A nanobody against an anti-sigma B factor antagonist

A histidine on a strand near the N-terminus was the most distinctive residue of this site, the lone aromatic side chain among leucines, alanines and serines where the strand runs beside a helix. The target was an anti-sigma B factor antagonist from Sphaerotilaceae, possibly one domain of it, and the binder was a nanobody. Every structure and every effect on binding here is a computational prediction, presumably a sensible estimate, and none was measured.

Target sequence: MTHALHALSGDLDIQQAMAQREALLAIVASHAASTPEADLALDLSAVTTCDSSGVQLLLATRNTLKLGGAQLRIVQASAVVRDVLQTFGLQSLLATPASTPASTPAPSA

Starting nanobody: QVQLQESGGGLVQTGGSLRLSCKASGRSFSRLSMAWSRQAPGKQREFVASIGSSGDTAYYSGSVKGRFTVSRDNAKETVYLQMNDLKPEDSAVYYCAAIVGNILTSSDEVYKYWGRGTQVTVSS

Numbering runs sequentially along each chain, without an antibody scheme. At the start, the binder's CDR3 lay along the target strand, with backbone hydrogen bonds from Asn102, Leu104 and Ser106 to target Ser9, Ala7 and Leu5, respectively. Binder Thr105 hydrogen-bonded to that histidine, His6. Binder Ile103 rested against target Leu8 and Ala23, while Ser107, Glu109 and Val110 met the helix further along. Each trial modified the best design so far, the incumbent.

The first trial, p.Gly101Gln in CDR3, was predicted to bind far worse. The glycine had made no consistent contact with the target, and the variant could not be placed reliably. Glycine takes little room and allows unusual backbone angles, and either property may have mattered here.

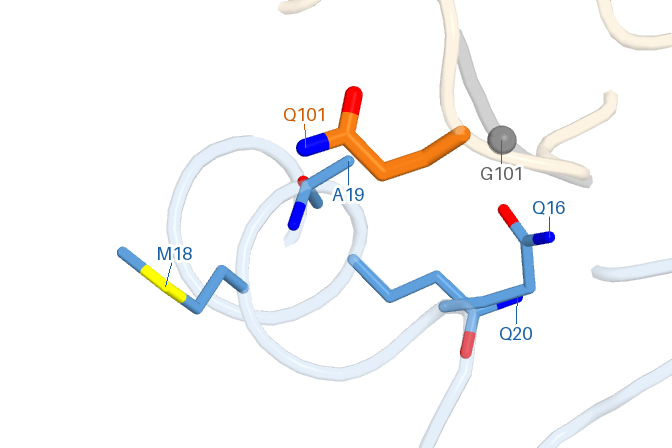
The p.Gly101Gln variant laid onto the earlier pose near target Gln16, Ala19 and Gln20, with the old residue in gray, the new in orange and the target's residues in blue. In every panel, a dashed line is a polar contact in that particular model; a bond that most other predictions lack is treated as absent in the text.

With p.Tyr59Val in CDR2, predicted affinity was essentially unchanged. Valine leaned on target Leu5 as tyrosine had, suggesting that a modest nonpolar surface was enough for this contact.

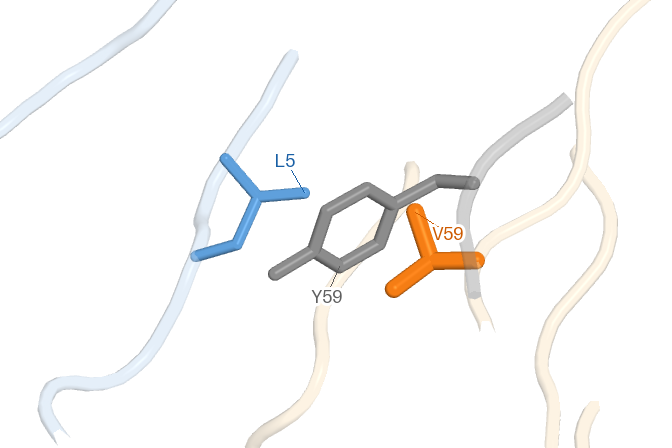
The p.Tyr59Val replacement beside target Leu5.

Next, p.Ser107Asp in CDR3 scored far above the incumbent and took its place. Aspartate kept the hydrogen bond to target Ser30 and also settled against His6, while binder Glu109 lost its hydrogen bond and packing with Ser30. A carboxylate is a strong hydrogen-bond acceptor and may have suited the serine hydroxyl and nearby imidazole better than serine did.

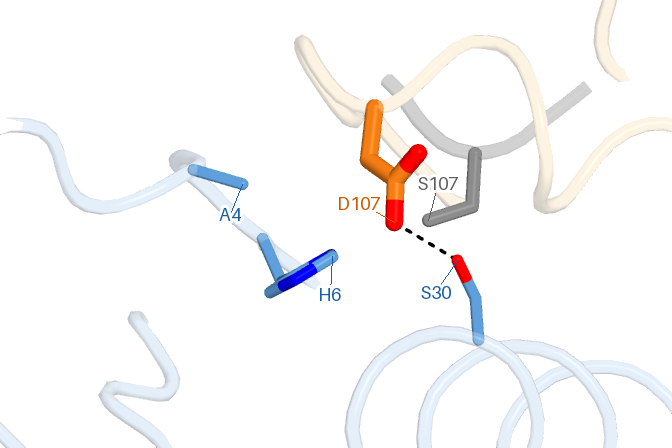
The p.Ser107Asp replacement with target Ala4, His6 and Ser30.

The predicted effect of p.Tyr59His was negative. Histidine still lay against target Leu5, and binder Asn102 even gained a hydrogen bond to target Ser9, so lost contacts were not the explanation. Since valine had been tolerated, the more polar imidazole was perhaps a poorer neighbour for leucine.

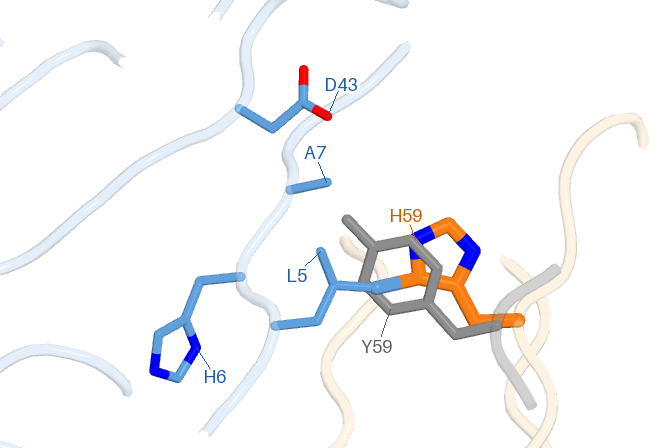
The p.Tyr59His replacement near target Leu5, His6, Ala7 and Asp43.

For p.Ser106Leu, the prediction stayed about level with the incumbent. The backbone pairing with target Leu5 survived. Serine's hydroxyl bond to the Leu5 backbone gave way to nonpolar contact with the same residue, apparently an even trade.

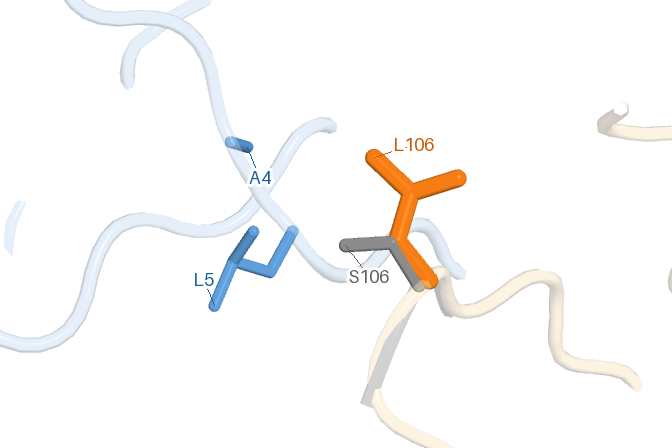
The p.Ser106Leu replacement next to target Ala4 and Leu5.

Predicted affinity fell sharply with p.Thr105Val. In the incumbent, threonine had hydrogen-bonded to the target's Leu5 backbone and to His6, besides resting against the histidine. The variant yielded no dependable model of the complex. Valine has nearly the same shape but a methyl in place of the hydroxyl, which pointed to that hydroxyl as an anchor.

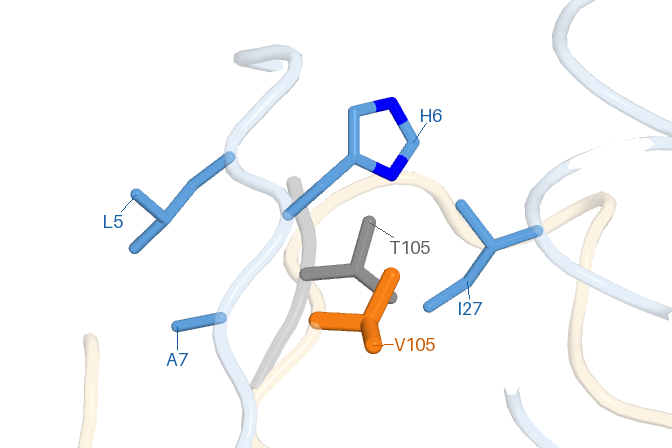
The p.Thr105Val replacement among target Leu5, His6, Ala7 and Ile27.

The p.Ile99Thr variant, altered early in CDR3, was predicted to bind worse. Isoleucine had only grazed target Ala23 and Ala26, and threonine held no regular contact. New hydrogen bonds from binder Asn102 to target Ser9, and a salt bridge from binder Lys112 to target Glu22, did not compensate. The larger hydrophobic side chain may have supported the loop or shielded the alanines.

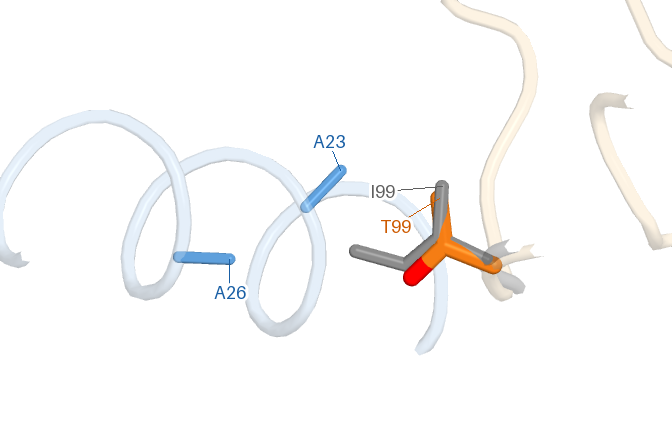
The p.Ile99Thr replacement opposite target Ala23 and Ala26.

Predicted affinity increased with p.Leu104Ile, which joined Asp107 in the incumbent. Both side chains left the same backbone hydrogen bond to target Ala7, so the contacts did not account for the gain. Beta-branched residues favor extended conformations, and isoleucine may have steadied this stretch as a strand.

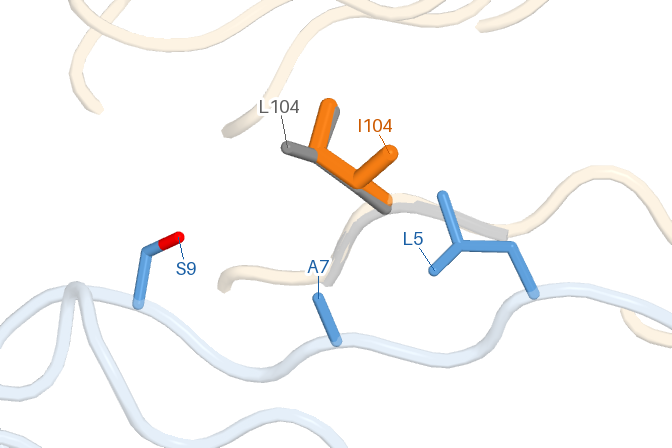
The p.Leu104Ile replacement alongside target Leu5, Ala7 and Ser9.

The following trial, p.Val110Gly, scored far below the incumbent. Valine had covered target Ala26 and Ile27 on the helix, and without it the binder's position became uncertain. Glycine presumably left that hydrophobic patch bare and loosened the loop as well.

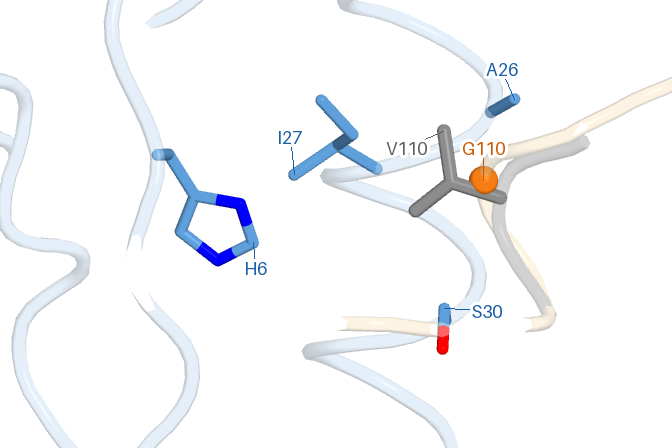
The p.Val110Gly replacement with target His6, Ala26, Ile27 and Ser30.

For p.Gly101Ser, the predicted effect was strongly negative. Glycine now brushed target Ala19, Gln20 and Ala23, and serine brushed just the alanines. Other contacts shifted: binder Val100 left target Ala19, the Asn102 backbone lost target Gln20, and Asp107 came away from His6, while binder Tyr59 gained contact with His6 and Ala7, and Ile104 with Ala7. Together with the glutamine result, this suggested that even a small side chain disturbed the loop's fit against the helix.

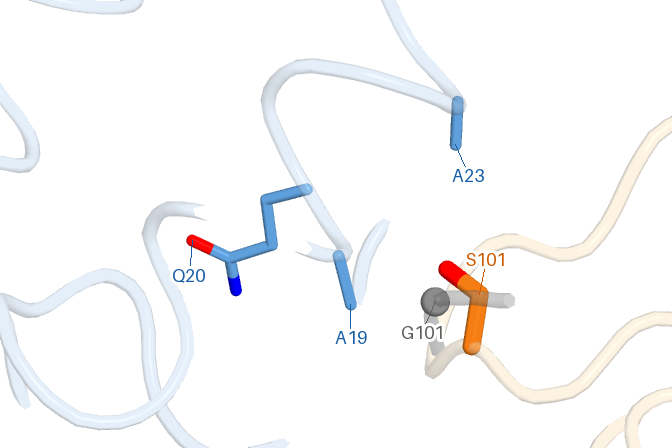
The p.Gly101Ser replacement facing target Ala19, Gln20 and Ala23.

The p.Asn102Asp replacement made no appreciable difference to predicted binding. Aspartate preserved the backbone pairing and packing with target Ser9, and the backbone bond to Gln20. It added hydrogen bonding to Ser9, but burying a charge may have cost as much as that returned.

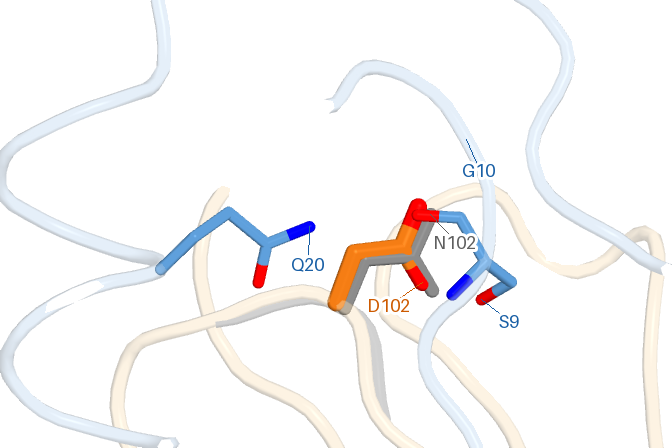
The p.Asn102Asp replacement near target Ser9, Gly10 and Gln20.

The combination p.Val100Asn + p.Glu109Arg was predicted to bind better and became the incumbent, retaining Asp107 and Ile104. Asn100 kept valine's contacts with target Ala19 and Glu22, and added a hydrogen bond to Glu22, as an amide donor can. Glu109 had only skimmed target Ser30, whereas the longer arginine hydrogen-bonded to Ser34. Binder Ile99 also came against Glu22. Neither replacement was tested alone, so the gain belonged to the pair.

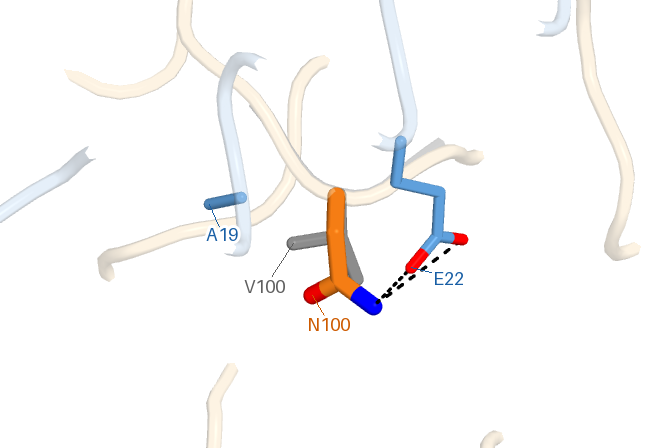
The p.Val100Asn replacement beside target Ala19 and Glu22.

On this background, p.Asn100His scored about the same. Histidine reproduced the packing against target Ala19 and Glu22 and the hydrogen bond to Glu22, so either donor seemed to serve.

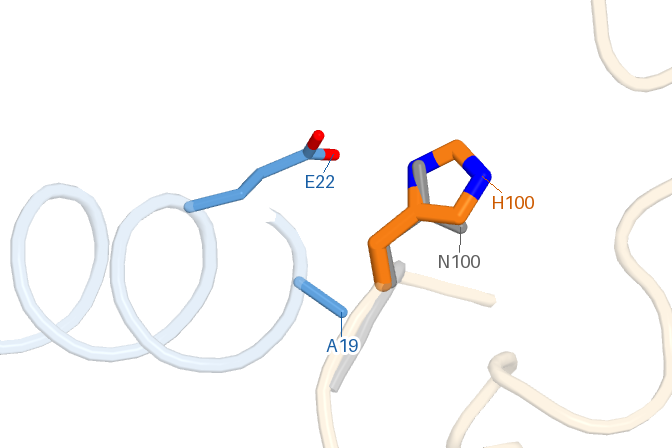
The p.Asn100His replacement with target Ala19 and Glu22.

Predicted affinity decreased greatly with p.Asn102Tyr. The backbone pairing with target Ser9 remained, but asparagine's side-chain bond and packing there disappeared, as did the backbone bond to Gln20. Tyrosine instead lay against target Gln16, Ala19 and Gln20 and hydrogen-bonded to Gln16, while binder Arg109 lost target Ser34. The ring was probably too large to engage Ser9 as asparagine and aspartate had.

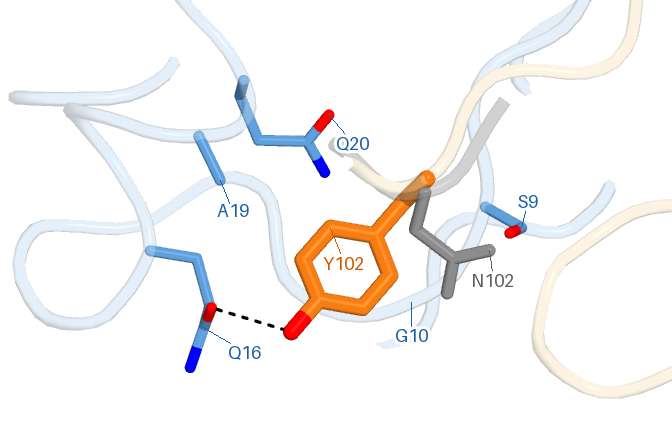
The p.Asn102Tyr replacement among target Ser9, Gly10, Gln16, Ala19 and Gln20.

The p.Asn102Tyr + p.Ile104Leu variant scored far below the incumbent. Tyrosine again gave up the side-chain contacts with target Ser9 for Gln16 and Gln20, although this time the backbone bond to Gln20 held. Leu104 kept its backbone pairing with target Ala7, and binder Asn100 lost contact with target Ala19. Tyrosine alone had already caused a large predicted loss, so leucine's share was unclear.

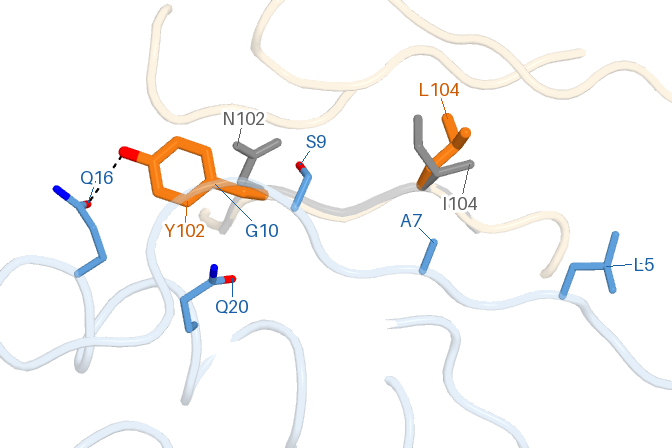
The p.Asn102Tyr + p.Ile104Leu replacements along target Leu5, Ala7, Ser9, Gln16 and Gln20.

With p.Asn100Ser + p.Asp107Ser, the predicted effect was negative. Ser100 still touched target Ala19 and hydrogen-bonded to Glu22, but no longer packed against the glutamate. Ser107 bonded to target Ser30 just as aspartate had, and binder Arg109 lost target Ser34. The result agreed with the earlier preference for Asp107, though the two replacements could not be separated.

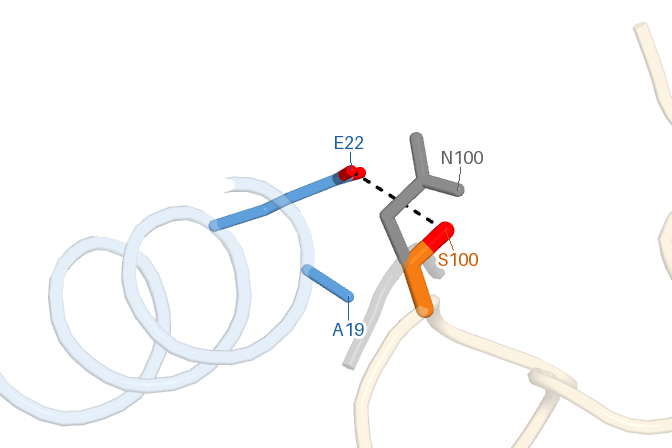
The p.Asn100Ser replacement next to target Ala19 and Glu22.

The best design overall carried p.Val100Asn + p.Leu104Ile + p.Ser107Asp + p.Glu109Arg. It was predicted to bind far better than the starting nanobody, with a confidently modelled interface.

Final nanobody: QVQLQESGGGLVQTGGSLRLSCKASGRSFSRLSMAWSRQAPGKQREFVASIGSSGDTAYYSGSVKGRFTVSRDNAKETVYLQMNDLKPEDSAVYYCAAINGNIITSDDRVYKYWGRGTQVTVSS

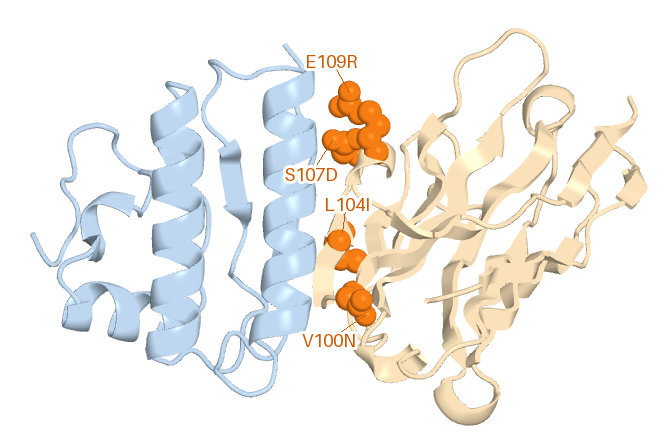
The whole final complex, with the target in pale blue, the binder in pale orange and the side chains that differ from the start as orange spheres.

For this target, the predictions favored a CDR3 whose backbone at 102, 104 and 106 paired with the target strand at Ser9, Ala7 and Leu5. Along that stretch they preferred a short polar side chain at 102 (asparagine or aspartate), isoleucine over leucine at 104, and the Thr105 hydroxyl beside target His6. Position 106 accepted serine or leucine. Binder Ile103 lay against target Leu8 and Ala23 but was never varied.

Toward the helix, they favored glycine at 101, aspartate at 107 facing target Ser30, hydrophobic valine at 110 over target Ala26 and Ile27, and isoleucine at 99. Asparagine or histidine at 100 near target Glu22, with arginine at 109 reaching Ser34, was favored as a combination. In CDR2, tyrosine or valine at 59 suited target Leu5. The predictions argued most strongly against adding a side chain at 101, putting a bulky ring at 102, or removing the hydroxyl at 105 or the side chain at 110, and less strongly against histidine at 59 and threonine at 99.